# Reading mutations at an antibody–amidase interface

A loop proline stands out on the target, N-acetylmuramoyl-L-alanine amidase: in the starting antibody Fv, side chains from CDR-H2 and CDR-H3 converge on its ring.

Target sequence: MRPIKELIWHCTATPEGREVSVATIRQWHKERGWSDIGYHKVVHLDGTVEDGRPEATVGAHTSGHNTGTIGYVYVGGCDAKMNPKDTRTDAQKKAMLALTRQAIAKYGLKKVSGHNQYAAKACPSFDVRKDPIGNLV

Starting design: VH: QVQLVQSGAEVKKPGSSVKVSCKASGYTFTGYAYEWVRQAPGQGLEWMGIIFPIIGVTDYNQRFKGRVTITADESTSTAYMELSSLRSEDTAVYYCARSEPYFPTYLDLWGQGTLVTVSS VL: DIVMTQTPLSLSVTPGQPASISCRSSQSLLDGGGINALHWYLQKPGQSPQLLIYEVSKRFSGVPDRFSGSGSGTDFTLKISRVEAEDVGVYYCMQGLESPPTFGQGTKLEIK

Structures and outcomes alike are computed rather than measured, with binding judged by how a model rates each predicted interface. Numbering is sequential along each chain. Each variant is built on, and compared with, the best design so far, called the working design.

## Variant 1

Q: What does heavy-chain Phe52Ile do?

A: Computed binding goes down, so the start remains the working design. In CDR-H2, the phenylalanine lies against target Lys121 and Ala122. A flat ring may cover that stretch better than a branched side chain, though the variant gives no reliable pose to check.

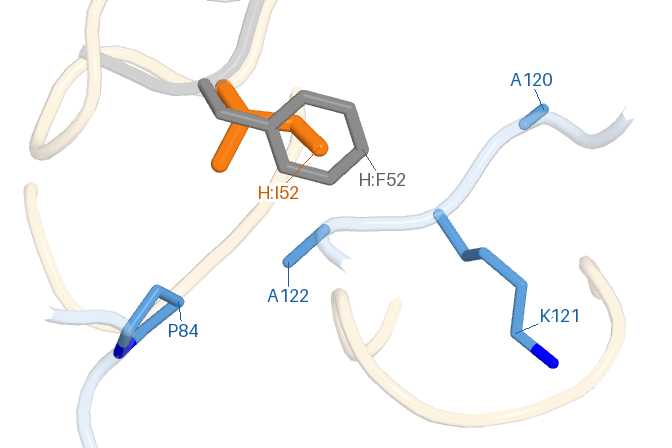
Heavy-chain Phe52Ile, with the old side chain in gray, the new one in orange, and target Pro84, Ala120, Lys121 and Ala122 in blue. Dashes in these pictures mark polar contacts in a single prediction; the description keeps to bonds found in a majority of the models.

## Variant 2

Q: How does heavy-chain Tyr102Arg fare alongside light-chain Gly33Trp/Glu98Gly?

A: It scores far below the working design and is dropped. Heavy-chain Tyr102, in CDR-H3, nestles among target Ala13, Cys78, Pro84 and Ala122, a nonpolar setting that may suit arginine poorly. Light-chain Glu98 hydrogen-bonds to target Ser63, while light-chain Gly33 grazes target Arg32 and Trp34. The new contacts are uncertain, and no single mutation can be blamed.

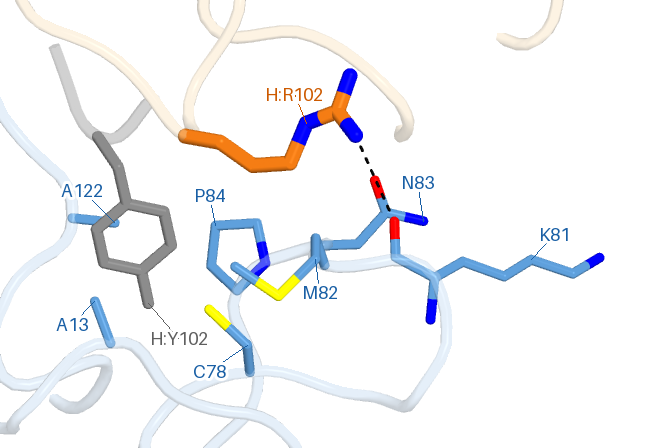
Heavy-chain Tyr102Arg, shown with target Ala13, Cys78, Met82, Pro84 and Ala122.

## Variant 3

Q: What follows from heavy-chain Pro101Leu/Thr105Tyr with light-chain Gln27Leu?

A: The set is predicted to be very harmful and is not kept. In CDR-H3, heavy-chain Pro101 rests on target Pro84 and shares a backbone hydrogen bond with Ala122, while heavy-chain Thr105 hydrogen-bonds to the backbone of target Ala120. Light-chain Gln27 hardly reaches the target. Larger residues might upset the close CDR-H3 fit, but the model cannot place this variant reliably.

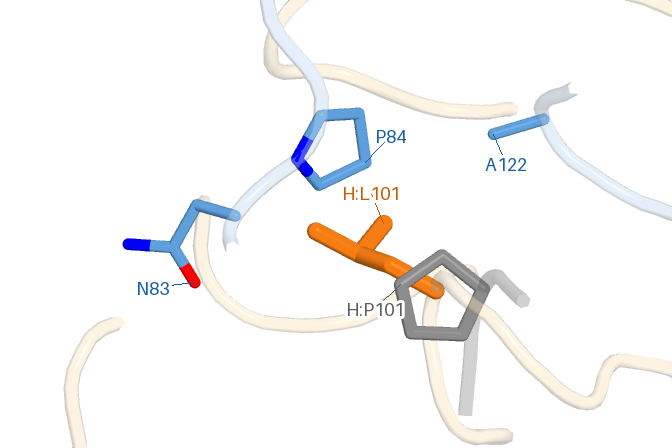
Heavy-chain Pro101Leu, overlaid on the earlier design's pose, with target Asn83, Pro84 and Ala122.

## Variant 4

Q: What is the effect of heavy-chain Thr58Ala?

A: Computed binding goes up sharply, making this the working design. Either residue hydrogen-bonds to target Arg129 through the CDR-H2 backbone. With alanine, neighbouring heavy-chain Asp59 gains a salt bridge to that arginine, while heavy-chain Val57 loses contact with target Asn116. Removing the branched side chain may let the strand settle so that the charges meet.

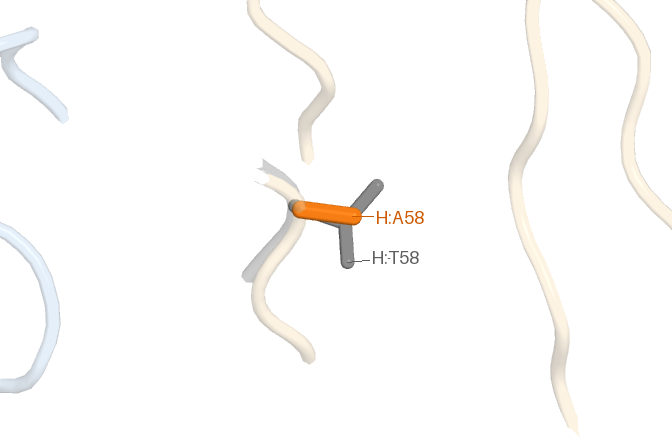
Heavy-chain Thr58Ala, with no target residue near enough to draw.

## Variant 5

Q: How does heavy-chain Gly31Tyr compare?

A: It is predicted to bind more weakly, so glycine stays. This CDR-H1 position goes from brushing target Asn83 to packing against it. The added contact does not explain the decline.

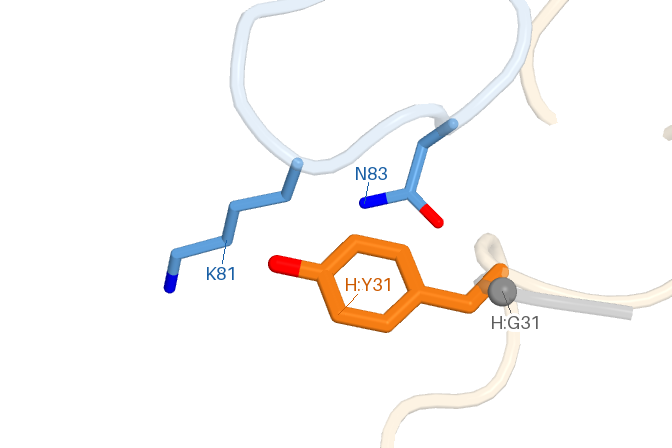
Heavy-chain Gly31Tyr beside target Lys81 and Asn83.

## Variant 6

Q: What happens with heavy-chain Ala58Arg and light-chain Gly33Phe/Ser99Gln?

A: The variant is far inferior by the score and is discarded. Heavy-chain Ala58 hydrogen-bonds to target Arg129, which another arginine could repel. Light-chain Ser99, in CDR-L3, fits against target Tyr118 and Ala119, while light-chain Gly33 only skims the surface. Without a dependable new pose, the cause stays unresolved.

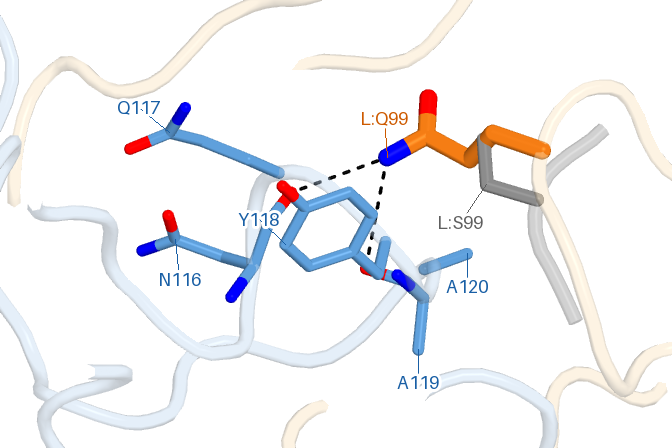
Light-chain Ser99Gln with the target stretch from Asn116 to Ala120.

## Variant 7

Q: Where does heavy-chain Ile54Val/Asp59Tyr with light-chain Gly32Tyr rank?

A: It scores far below the working design, which stands. Heavy-chain Ile54 leans on target Pro84, and light-chain Gly32 lightly touches target Arg32 and Trp34. Replacing heavy-chain Asp59 removes the charge paired with target Arg129. That is a plausible cost, although the mutations are not separated and the new pose is uncertain.

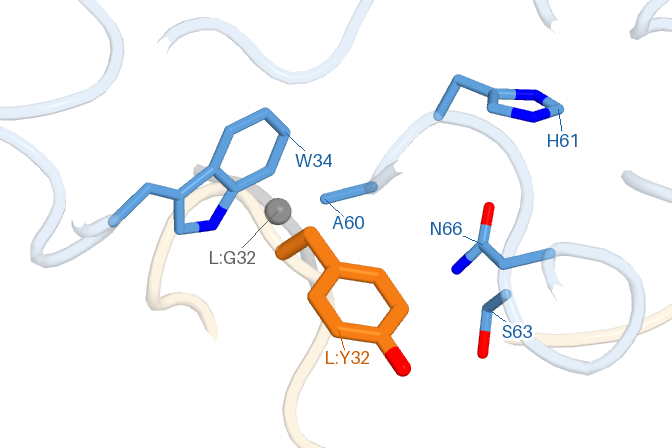
Light-chain Gly32Tyr near target Trp34, His61 and Ser63.

## Variant 8

Q: What comes of heavy-chain Ile54Val/Pro101Ala plus light-chain Leu97Lys?

A: Computed binding drops steeply, and none is carried forward. The shorter heavy-chain Val54 nearly loses touch with target Pro84. Heavy-chain Ala101 keeps proline's contacts, and light-chain Lys97 lies against target Ser63 as leucine does. Looser packing, a more flexible CDR-H3 or the added positive charge could each contribute.

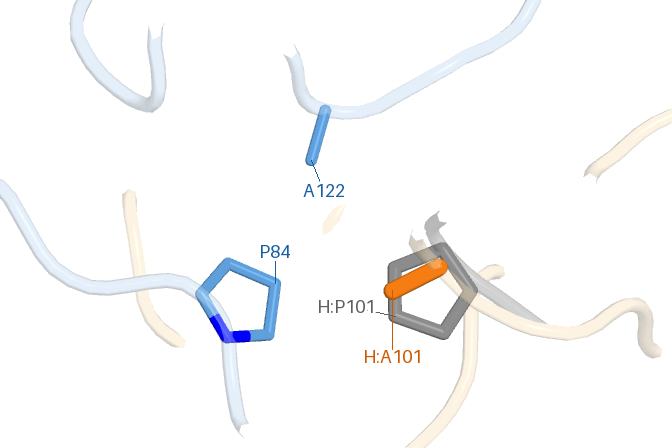
Heavy-chain Pro101Ala with target Pro84 and Ala122.

## Variant 9

Q: What does light-chain Gly32Glu change?

A: This variant is predicted to bind more tightly and becomes the working design. Where glycine offers little contact from CDR-L1, glutamate lies against target Trp34, hydrogen-bonds to Ser63 and forms a salt bridge with Lys121. The gain probably comes from an acidic side chain long enough to reach these partners.

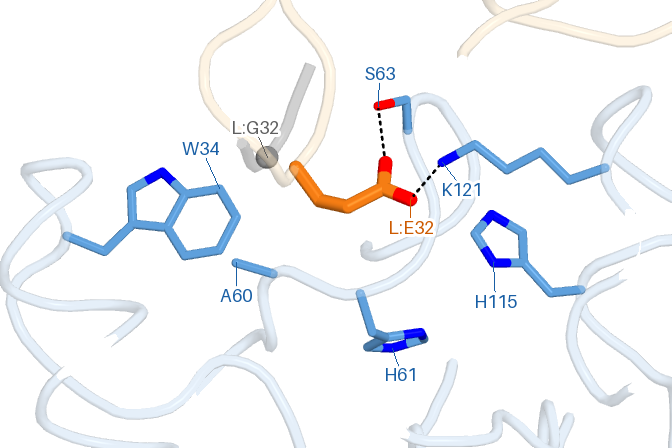
Light-chain Gly32Glu among target Trp34, His61, Ser63, His115 and Lys121.

## Variant 10

Q: How does heavy-chain Tyr102Leu perform?

A: Leucine is superior by the score and is kept. Tyrosine's hydrogen bonds to target Ser125 and the Gly77 backbone disappear, as does its packing with Ala13 and Ala122. Leucine retains target Cys78 and Pro84 and adds Met82. This suggests that nonpolar fit matters more here than those hydrogen bonds.

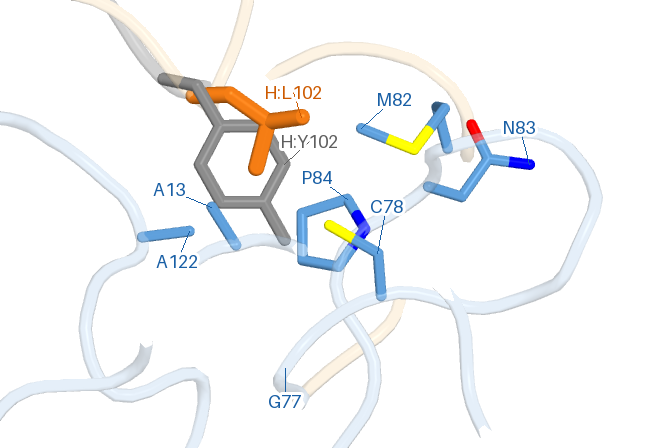
Heavy-chain Tyr102Leu with target Ala13, Gly77, Cys78, Met82 and Pro84.

## Variant 11

Q: What results from heavy-chain Ile54Leu with light-chain Leu30Tyr/Gly33Lys?

A: Computed binding is about the same, so the working design is unchanged. Heavy-chain Leu54 keeps target Asn83 but loses Pro84. Light-chain residue 30 trades a faint contact with target Trp34 for one with Ser63. Light-chain Lys33 retains a backbone hydrogen bond to target Arg32 and adds packing there, while light-chain Asp31 gains a salt bridge to target Lys121. Gains and losses may cancel.

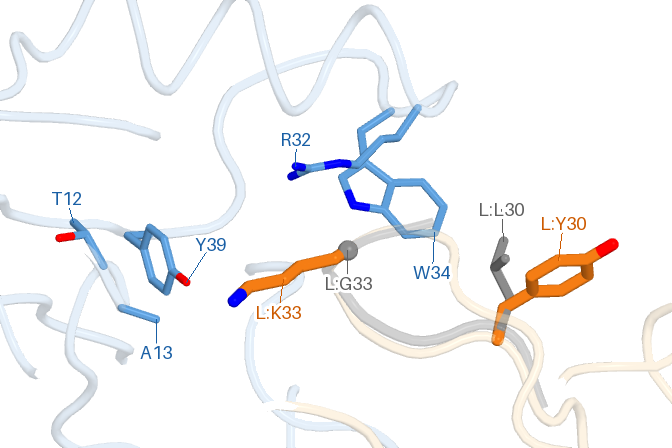
Light-chain Leu30Tyr/Gly33Lys, shown with target Arg32, Trp34 and Tyr39.

## Variant 12

Q: How does heavy-chain Gly31Asp/Gly56Asn with light-chain Leu97Asp turn out?

A: The set is predicted to be helpful and joins the working design. Heavy-chain Asp31 turns a glancing contact with target Asn83 into a hydrogen bond, and light-chain Asp97 replaces packing against target Ser63 with another. Heavy-chain residue 56, formerly just touching target Lys130, has no consistent partner. Light-chain Glu32 also gains a hydrogen bond to target His115, while light-chain Glu98 loses its bonds to target Ser63 and Gly64. Matching polar groups may explain the benefit, but no mutation is tested alone.

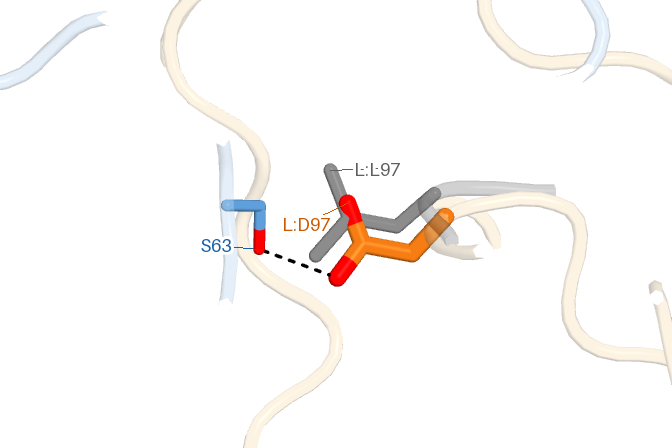
Light-chain Leu97Asp beside target Ser63.

## Variant 13

Q: What do heavy-chain Ile55Thr/Leu102Val and light-chain Ser99Gly do together?

A: Predicted binding is much weaker, and the set is dropped. Heavy-chain Ile55 and Leu102 both cover target Pro84, so smaller replacements may leave gaps. Light-chain Ser99 hydrogen-bonds to the backbone of target Tyr118 and Ala120, an arrangement glycine might loosen. No trustworthy pose is available to test either idea.

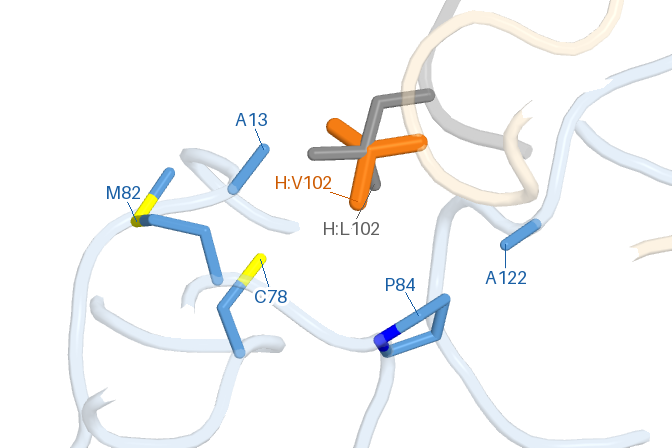
Heavy-chain Leu102Val with target Ala13, Cys78, Met82, Pro84 and Ala122.

## Variant 14

Q: How does heavy-chain Pro104Gly fare with light-chain Gly33Asp/Ser99Leu?

A: It scores above the working design and replaces it. Light-chain Asp33 forms salt bridges with target Arg32 and Lys121, where glycine makes only marginal contact. Light-chain Leu99 preserves the backbone hydrogen bond with target Tyr118 and exchanges serine's bond to Ala120 for packing. Heavy-chain residue 104 scarcely meets the target in either form. Packing also shifts elsewhere, with heavy-chain Phe103 reaching target Ala13. Charge pairing and nonpolar contact may both help, though their shares are unknown.

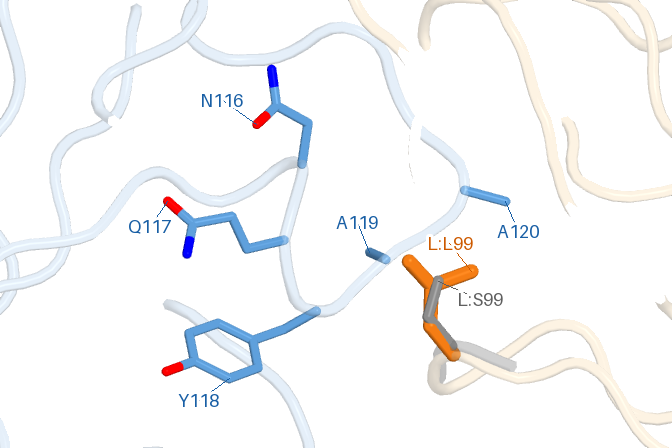
Light-chain Ser99Leu alongside target Tyr118, Ala119 and Ala120.

## The final design

Variant 14 is the best overall and scores far above the start. It carries heavy-chain Gly31Asp/Gly56Asn/Thr58Ala/Tyr102Leu/Pro104Gly and light-chain Gly32Glu/Gly33Asp/Leu97Asp/Ser99Leu.

Final sequence: VH: QVQLVQSGAEVKKPGSSVKVSCKASGYTFTDYAYEWVRQAPGQGLEWMGIIFPIINVADYNQRFKGRVTITADESTSTAYMELSSLRSEDTAVYYCARSEPLFGTYLDLWGQGTLVTVSS VL: DIVMTQTPLSLSVTPGQPASISCRSSQSLLDEDGINALHWYLQKPGQSPQLLIYEVSKRFSGVPDRFSGSGSGTDFTLKISRVEAEDVGVYYCMQGDELPPTFGQGTKLEIK

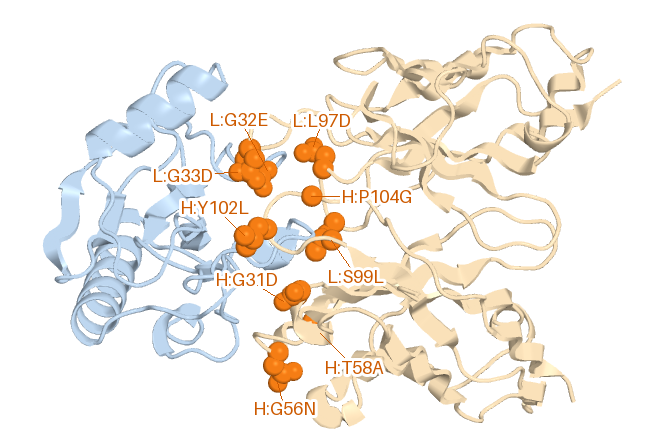
The final complex, with the target in pale blue, the binder in pale orange and side chains that differ from the start as orange spheres.

## What this target wants

The predictions favor acidic side chains facing the target's positive charges: light-chain Asp31, Glu32 and Asp33 around target Lys121 and Arg32, and heavy-chain Asp59 at target Arg129, with a small heavy-chain Ala58 beside it.

They also favor nonpolar cover over target Cys78, Met82, Pro84 and Ala122, supplied by heavy-chain Phe52, Ile54, Ile55, Pro101 and Leu102. Support comes only from combined mutations for heavy-chain Asp31 at target Asn83, light-chain Asp97 at target Ser63 and light-chain Leu99 along target Tyr118 to Ala120.

The predictions argue against isoleucine at heavy-chain 52 and tyrosine at heavy-chain 31. More tentatively, they discourage trimming the aliphatic side chains around target Pro84, replacing heavy-chain Pro101, or disturbing the charge pairing at target Arg129.